Interviewer: The target is a DUF192 domain-containing protein from Anaerolineaceae, possibly a single domain of it.

Its sequence: MLVRVINHTHPYSPWITAKYCDRFFCRLKGLMFSSALDEKEGLLLVEAGDSRIGASIHMLFMRFDIGAVWINSSMKVVDQKLAHRWQSNLMPSAPAKYILEVHPSQLKNFHIGDEISFEPL

The starting minibinder, 92 residues long: NEELSLADMSSEELEAFKRFLRFRLKGFSYEELESLERMMDRDYEEMKRSGEGFTEEIVVLYKYFKEYLEEFKKEAERSGGSGSSSSRSFFR

Predicted starting complex, target first:
Amino acid sequence: MLVRVINHTHPYSPWITAKYCDRFFCRLKGLMFSSALDEKEGLLLVEAGDSRIGASIHMLFMRFDIGAVWINSSMKVVDQKLAHRWQSNLMPSAPAKYILEVHPSQLKNFHIGDEISFEPL
Amino acid sequence: NEELSLADMSSEELEAFKRFLRFRLKGFSYEELESLERMMDRDYEEMKRSGEGFTEEIVVLYKYFKEYLEEFKKEAERSGGSGSSSSRSFFR
């Protein structure tokens, strides 16, 4: 399933189309071994609930860097980081349920406290 | 859902991925391994029933994971549950 990621706090930001990744095998693989994201593409990893540990990611077997944006169950951005290939662990500074993985150029469009929504396409 | 594609991996990468998966399972308790297995089985059966994202790659990966989980659960039983609770996510 694809979703449009909308930043209501910054409504002029470019919209991103993300794969909604909520199932075991999708969450396991993520973007490992995949080609690089386009600037308008993303992956949305969906966890069971707000957690710092459960929302942590790794960059092993990634072929490119990404922007990681952490979003809690209240749909607020709680952290964002540039994630380098082969980084072993990145943990959000506050509990999150969603990890939006985007092209690094998109990180400037997400700030802590931003209000986000996911619109099914 | 777009699922794992084994066609993206060379033979060397596939073997590295298998070793990585076994490494990721180390340190999980018997109960954590059973929880992972229940999540995996639930999602696999749903994919099989609906046909959505149900590829040959998923069938192969499921069989590998099923074997690994059984192996690590046996190890956890033999060690009397000596695996500690993990402080990390199993997923990507």
């Amino acid at each position: 399933m694809l979703v449009r990621v909308i930043n209501h706090t910054h409504p002029y930001s470019p919209w991103i189309t993300a794969k909604y990744c909520d199932r075991f095998f999708c969450r396991l693989k993520g973007l490992m071994f995949s080609s690089a994201l386009d600037e308008k593409e993303g992956l949305l990893l969906v966890e069971a609930g707000d957690s710092r540990i459960g929302a942590s990611i790794h960059m092993l077997f990634m072929r490119f860097d990404i922007g990681a944006v952490w979003i809690n169950s209240s749909m607020k951005v709680v952290d964002q980081k540039l994630a380098h290939r082969w980084q072993s662990n990145l943990m959000p500074s506050a509990p999150a349920k969603y990890i939006l993985e985007v092209h690094p150029s998109q990180l400037k469009n997400f700030h802590i406290g931003d209000e986000i929504s996911f619109e099914p396409l | 859902n777009e699922e794992l594609s084994l066609a993206d991996m060379s033979s060397e990468e596939l073997e590295a991925f298998k070793r990585f998966l076994r490494f990721r399972l180390k340190g999980f308790s018997y109960e954590e391994l059973e929880s992972l297995e229940r999540m995996m089985d639930r999602d696999y059966e749903e994919m099989k029933r609906s046909g959505e994202g149900f590829t040959e790659e998923i069938v192969v990966l499921y069989k590998y994971f099923k074997e690994y989980l059984e192996e690590f659960k046996k190890e956890a039983e033999r060690s009397g549950g000596s695996g500690s609770s993990s402080s990390r996510s199993f997923f990507r």

Where do they meet?

Designer: Around the target's helical F24, F25 and L28 and its loop residues M32, F33, H58, L60 and F61, a largely hydrophobic surface flanked by R23 and R63. The binder presents three helices and both terminal loops. All structures and binding effects here are computed, not measured.

Interviewer: The first trial is M40→I, in the binder's second helix. What happens?

Designer: It is predicted to impair binding severely. M40 rests against target F24 and F25, and with isoleucine no reliable complex emerges. A shorter, branched side chain may fit these rings less well. The starting design remains the parent sequence.

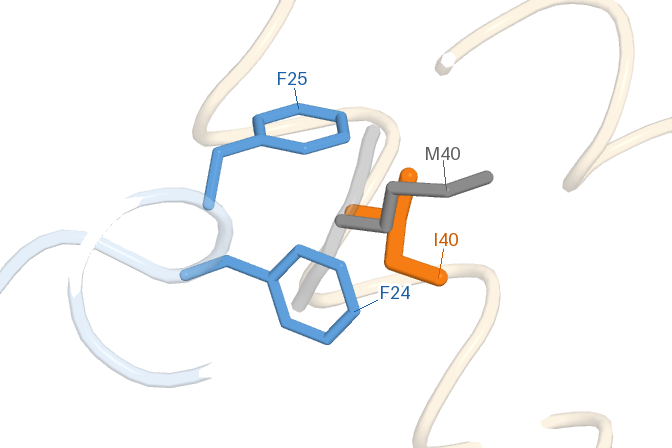
M40→I beside target F24 and F25, with the old side chain gray, the new one orange and target residues blue. These views use one predicted model apiece and draw its polar contacts as dashes; the text counts only contacts that most of the models share.

Interviewer: What about L4→K, F20→Y and F65→M together?

Designer: The modelled interaction gets stronger, and this becomes the parent sequence. Y20 keeps phenylalanine's contacts with target M32, H58, L60 and F61 and adds a hydrogen bond to H58. M65 reaches target F24 as well as L28. K4 makes a backbone hydrogen bond to target K29 and meets F33, though it brings positive charge near R63. No single mutation can take the credit.

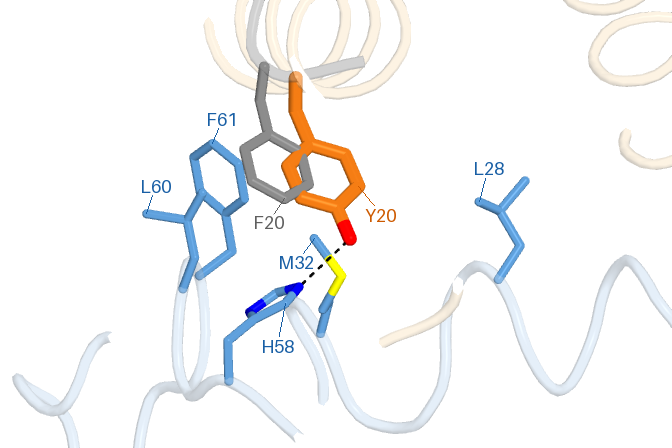
F20→Y among target L28, M32, H58, L60 and F61.

Interviewer: And F23→W, in the first helix?

Designer: Predicted affinity increases. Binder F23 has no lasting contact, whereas tryptophan reaches target L60, so the larger ring probably buries more hydrophobic surface. W23 is carried forward.

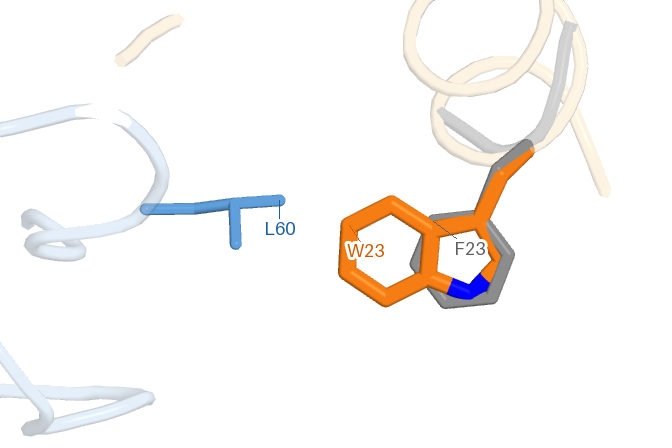
F23→W near target L60.

Interviewer: How does F91→L fare, in the binder's tail?

Designer: It is expected to hurt, and is dropped. Leucine keeps phenylalanine's contacts with target F24 and R27 and even adds L28, so the contacts don't explain the loss.

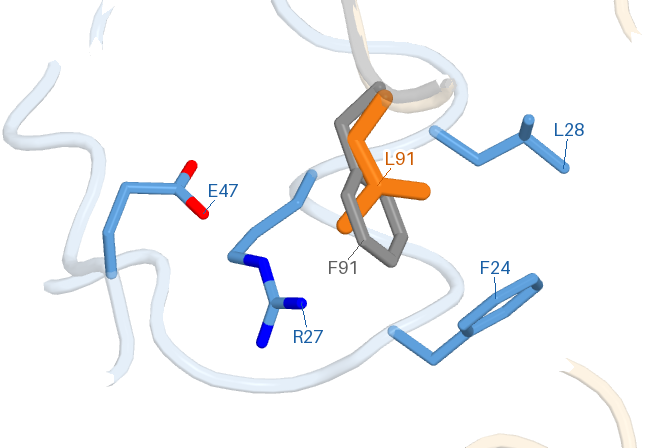
F91→L with target F24, R27, L28 and E47.

Interviewer: Suppose F91→L comes with L61→E, M65→K and S89→H?

Designer: That is computed to be highly unfavorable, with no dependable binding pose. In the parent sequence, third-helix L61 lies against target F25, M65 against F24 and L28, and tail residue S89 against G54. Burying charges at 61 and 65 is plausibly costly, though neither is isolated.

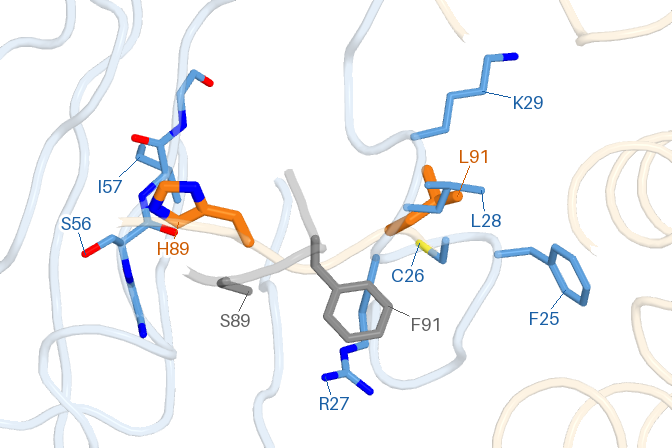
F91→L and S89→H laid onto the earlier pose, near target F25 to K29 and A55 to H58.

Interviewer: What comes of E3→P, M9→A, F17→W and R24→K?

Designer: The set is predicted to improve binding, and becomes the parent sequence. The pose shifts. Binder E3 had paired with the binder's own K19; P3 now nestles against target F33, F61, R63 and W86, with a backbone hydrogen bond to R63. A9 meets target F61 where methionine met F33. W17 trades target M32 and F33 for L28, H58, L60 and F61.

Binder R24 only grazed target H58, but K24 hydrogen-bonds to the backbone of target I53, G54 and S56, whose carbonyls would suit its amino group. Together these changes seem to outweigh a lost salt bridge between binder E13 and target R63.

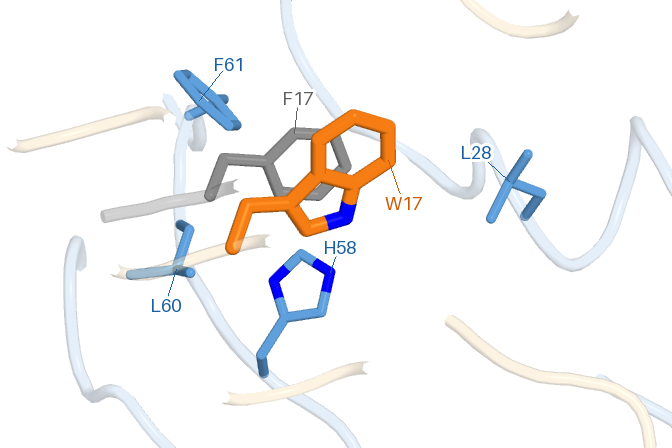
F17→W with target L28, H58, L60 and F61, the old binder laid onto the new pose.

Interviewer: Take P3→D, E13→Q, I58→T and R92→P.

Designer: Predicted affinity decreases, so none is kept. D3 merely brushes target R63, giving up proline's nonpolar contacts, a plausible cause. Q13 keeps target F61 but loses W86. T58 still meets target F25, with a more polar side chain, and position 92 stays marginal.

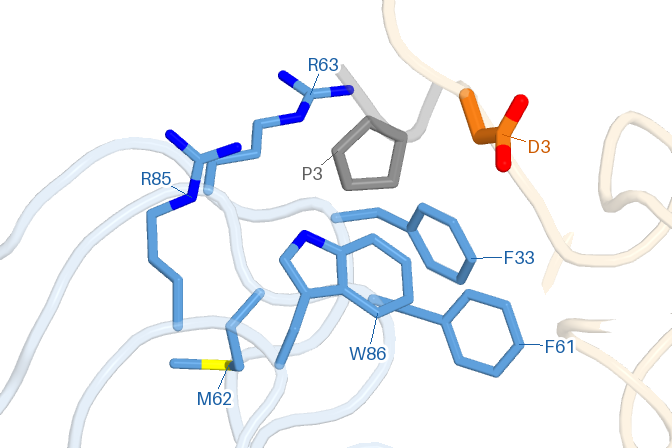
P3→D near target F33, F61, R63 and W86.

Interviewer: Does the charge reversal E46→R matter?

Designer: Predicted binding is essentially unchanged, and the parent sequence stays. Binder E46 forms a salt bridge with target R23; arginine lies against it despite the like charge, and binder D43 loses its bridge too. Those pairings apparently contribute little overall.

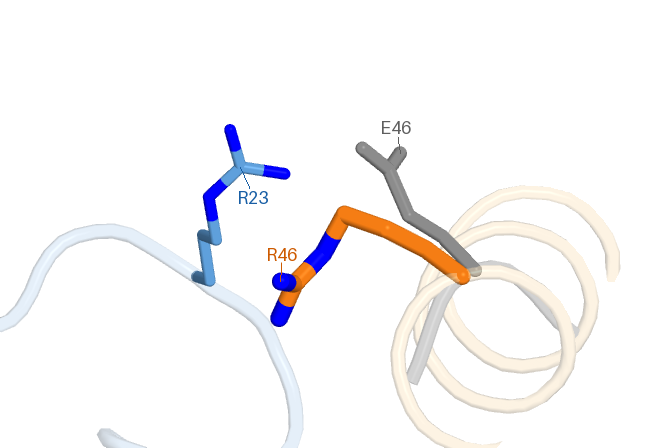
E46→R beside target R23.

Interviewer: What do Y20→H, W23→I, M40→W and I58→V do?

Designer: The modelled interaction gets far weaker, leaving no credible pose. In the parent sequence, Y20 hydrogen-bonds to the target's S56 backbone and touches I57, H58 and N89, while W23 covers target I53, S56, N89 and M91. Smaller residues may leave gaps there, and beside target F25 where binder I58 sits. Tryptophan at 40 may instead crowd target F24 and F25.

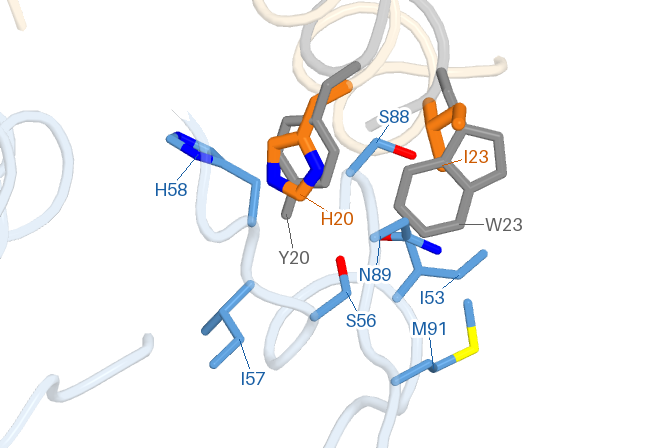
Y20→H and W23→I near target I53, S56, I57, H58, N89 and M91.

Interviewer: And K26→R, in a binder loop?

Designer: It is computed to be about neutral, and isn't retained. Lysine has no persistent contact and arginine only skims target I53, suggesting a peripheral position.

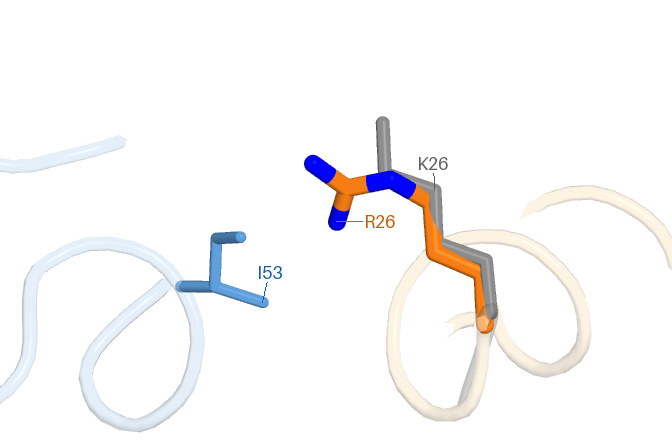
K26→R near target I53.

Interviewer: How about A16→P, Y20→F, K24→L and E57→K?

Designer: These are expected to hurt badly. The pose moves: F20 and L24 lack the hydroxyl and amino groups that bonded to the target backbone, and now sit by target M32, H58, L60 and F61, and faintly by L28, respectively. P16 goes from target L60 to F61 and may distort the first helix. K57 loses glutamate's contact with target K29, perhaps through repulsion. Any of these could contribute.

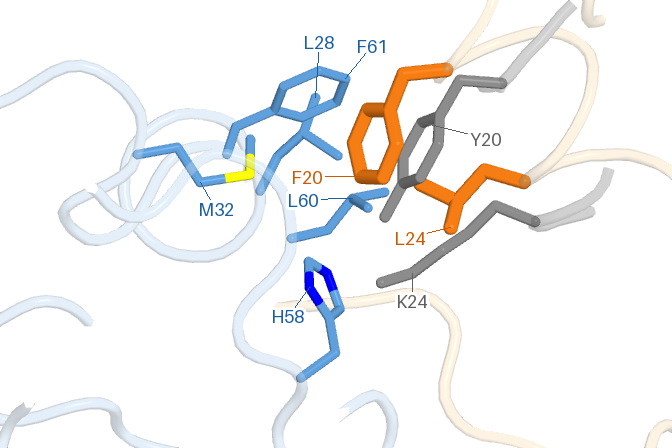
Y20→F and K24→L with target L28, M32, H58, L60 and F61, the old binder laid onto the new pose.

Interviewer: What follows from L6→M, E13→A, L36→I and S86→G?

Designer: Predicted affinity holds roughly level, so the parent sequence stands. M6 still meets target F33 and F61, and A13 still meets F61 and W86, suggesting glutamate's charge is dispensable. I36 loosens its contact with target F24, and position 86 stays clear of the target.

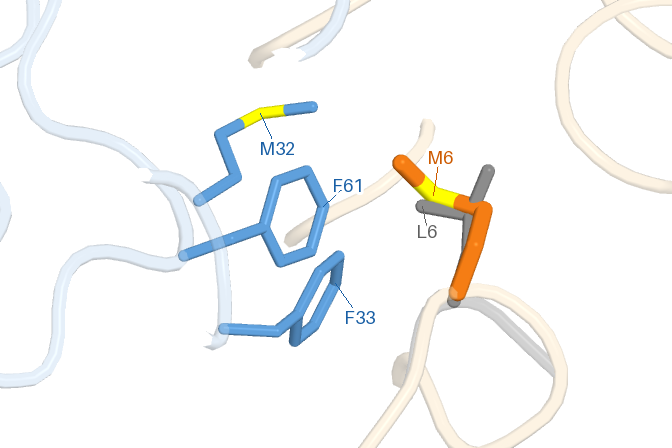
L6→M beside target M32, F33 and F61.

Interviewer: Consider D43→L, Y44→M, F91→M and R92→L.

Designer: They are predicted to impair binding greatly, and the complex becomes uncertain. Besides pairing with target R23, binder D43 hydrogen-bonds to the backbone of target F24 and F25, which leucine's side chain cannot do. Binder Y44 also gives up its ring against target F25. Both seem likelier causes than the tail residues, which hardly engage the target.

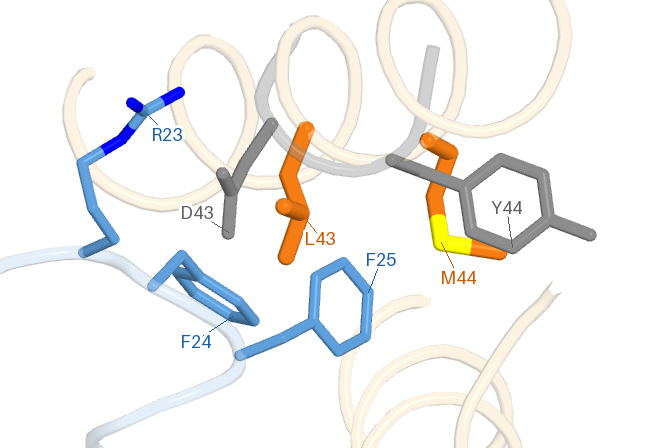
D43→L and Y44→M laid onto the earlier pose, beside target R23, F24 and F25.

Interviewer: What does S5→T do, in the opening loop?

Designer: The modelled interaction is much the same, and serine stays. Either residue only brushes target F33, so the added methyl seems to find little to do.

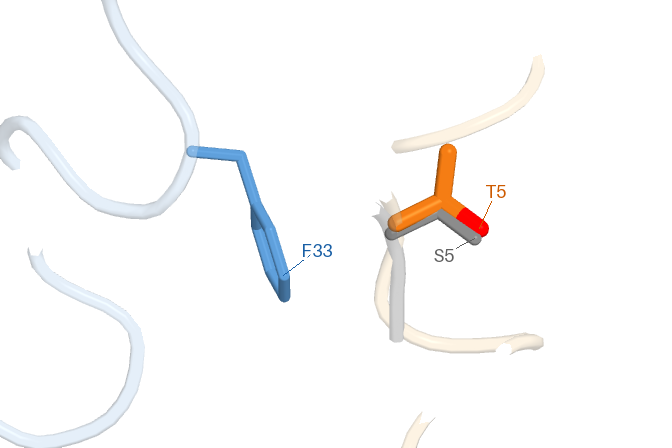
S5→T near target F33.

Interviewer: And L14→A, K24→R, D43→F and F91→Q?

Designer: Predicted affinity decreases sharply, with no trustworthy pose. Binder L14 and F91 only graze target F61 and R27, respectively. More suggestively, phenylalanine cannot make D43's hydrogen bonds, and arginine may fit the target backbone differently from K24. The effects can't be separated.

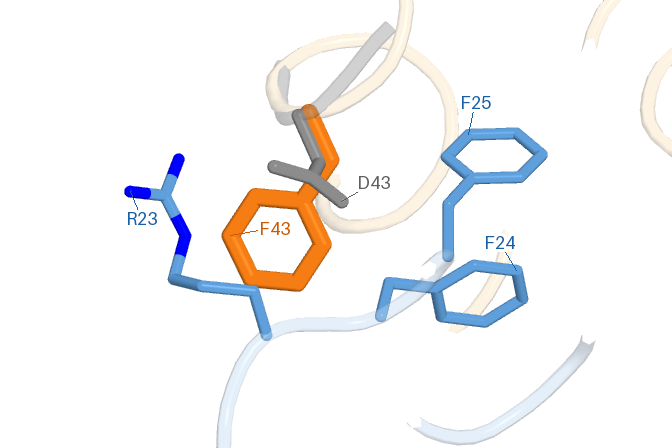
D43→F laid onto the earlier pose, beside target R23, F24 and F25.

Interviewer: Where do E13→V, M47→I and R92→E lead?

Designer: The combination is computed to be unfavorable and is set aside. V13 keeps target F61 but loses W86, I47 still meets target F25, and E92 swaps faint contacts with target R27, L28 and H58 for A48. Binder P3 also comes away from target F61, R63 and W86, which may matter more.

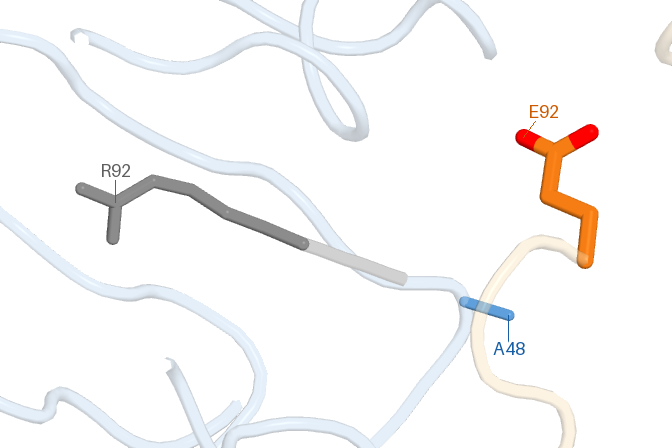
R92→E near target A48, the old binder laid onto the new pose.

Interviewer: What of M65→K, S89→D and R92→Q?

Designer: They are expected to hurt considerably. K65 puts a charge against target F24 and L28, where methionine met L28. D89 and Q92 lose already faint contacts, and binder P3 slips off target F61 and W86. Both variants carrying K65 fare poorly, hinting at a cost of burying charge, though neither isolates it.

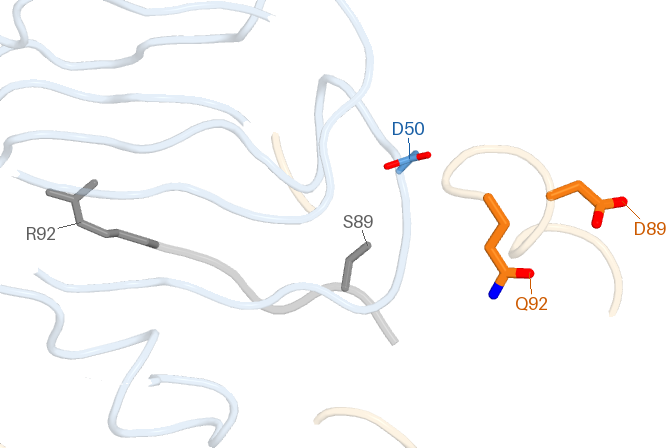
R92→Q and S89→D near target D50, the old binder laid onto the new pose.

Interviewer: Which design comes out best overall?

Designer: The one carrying E3→P, L4→K, M9→A, F17→W, F20→Y, F23→W, R24→K and F65→M. It is predicted to bind far better than the start, with a confidently modelled interface.

Its sequence: NEPKSLADASSEELEAWKRYLRWKLKGFSYEELESLERMMDRDYEEMKRSGEGFTEEIVVLYKYMKEYLEEFKKEAERSGGSGSSSSRSFFR

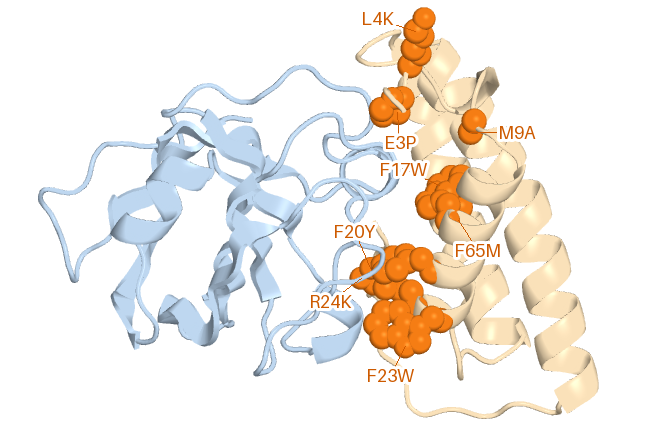
The final complex, with the target pale blue, the binder pale orange and side chains that differ from the start as orange spheres.

Interviewer: So what does this target want from a binder?

Designer: The predictions favor nonpolar cover over target F24, F25 and L28, supplied by binder M40, Y44, M47, I58, L61, Y62 and M65, with D43 hydrogen-bonding to the adjacent target backbone. On the first helix they favor large aromatics: W17 against target L28, H58, L60 and F61, Y20 bonding to the S56 backbone, and W23 reaching I53 and M91. Binder K24 adds backbone hydrogen bonds, while P3 and L6 cover target F33 and F61.

They disfavor isoleucine at binder position 40 and leucine at 91. From combined mutations, and so less certainly, they also argue against charges at 3, 61 and 65, smaller residues at 20 and 23, and losing the polar groups at 24 and 43. Positions 5, 26 and 46 appear more forgiving.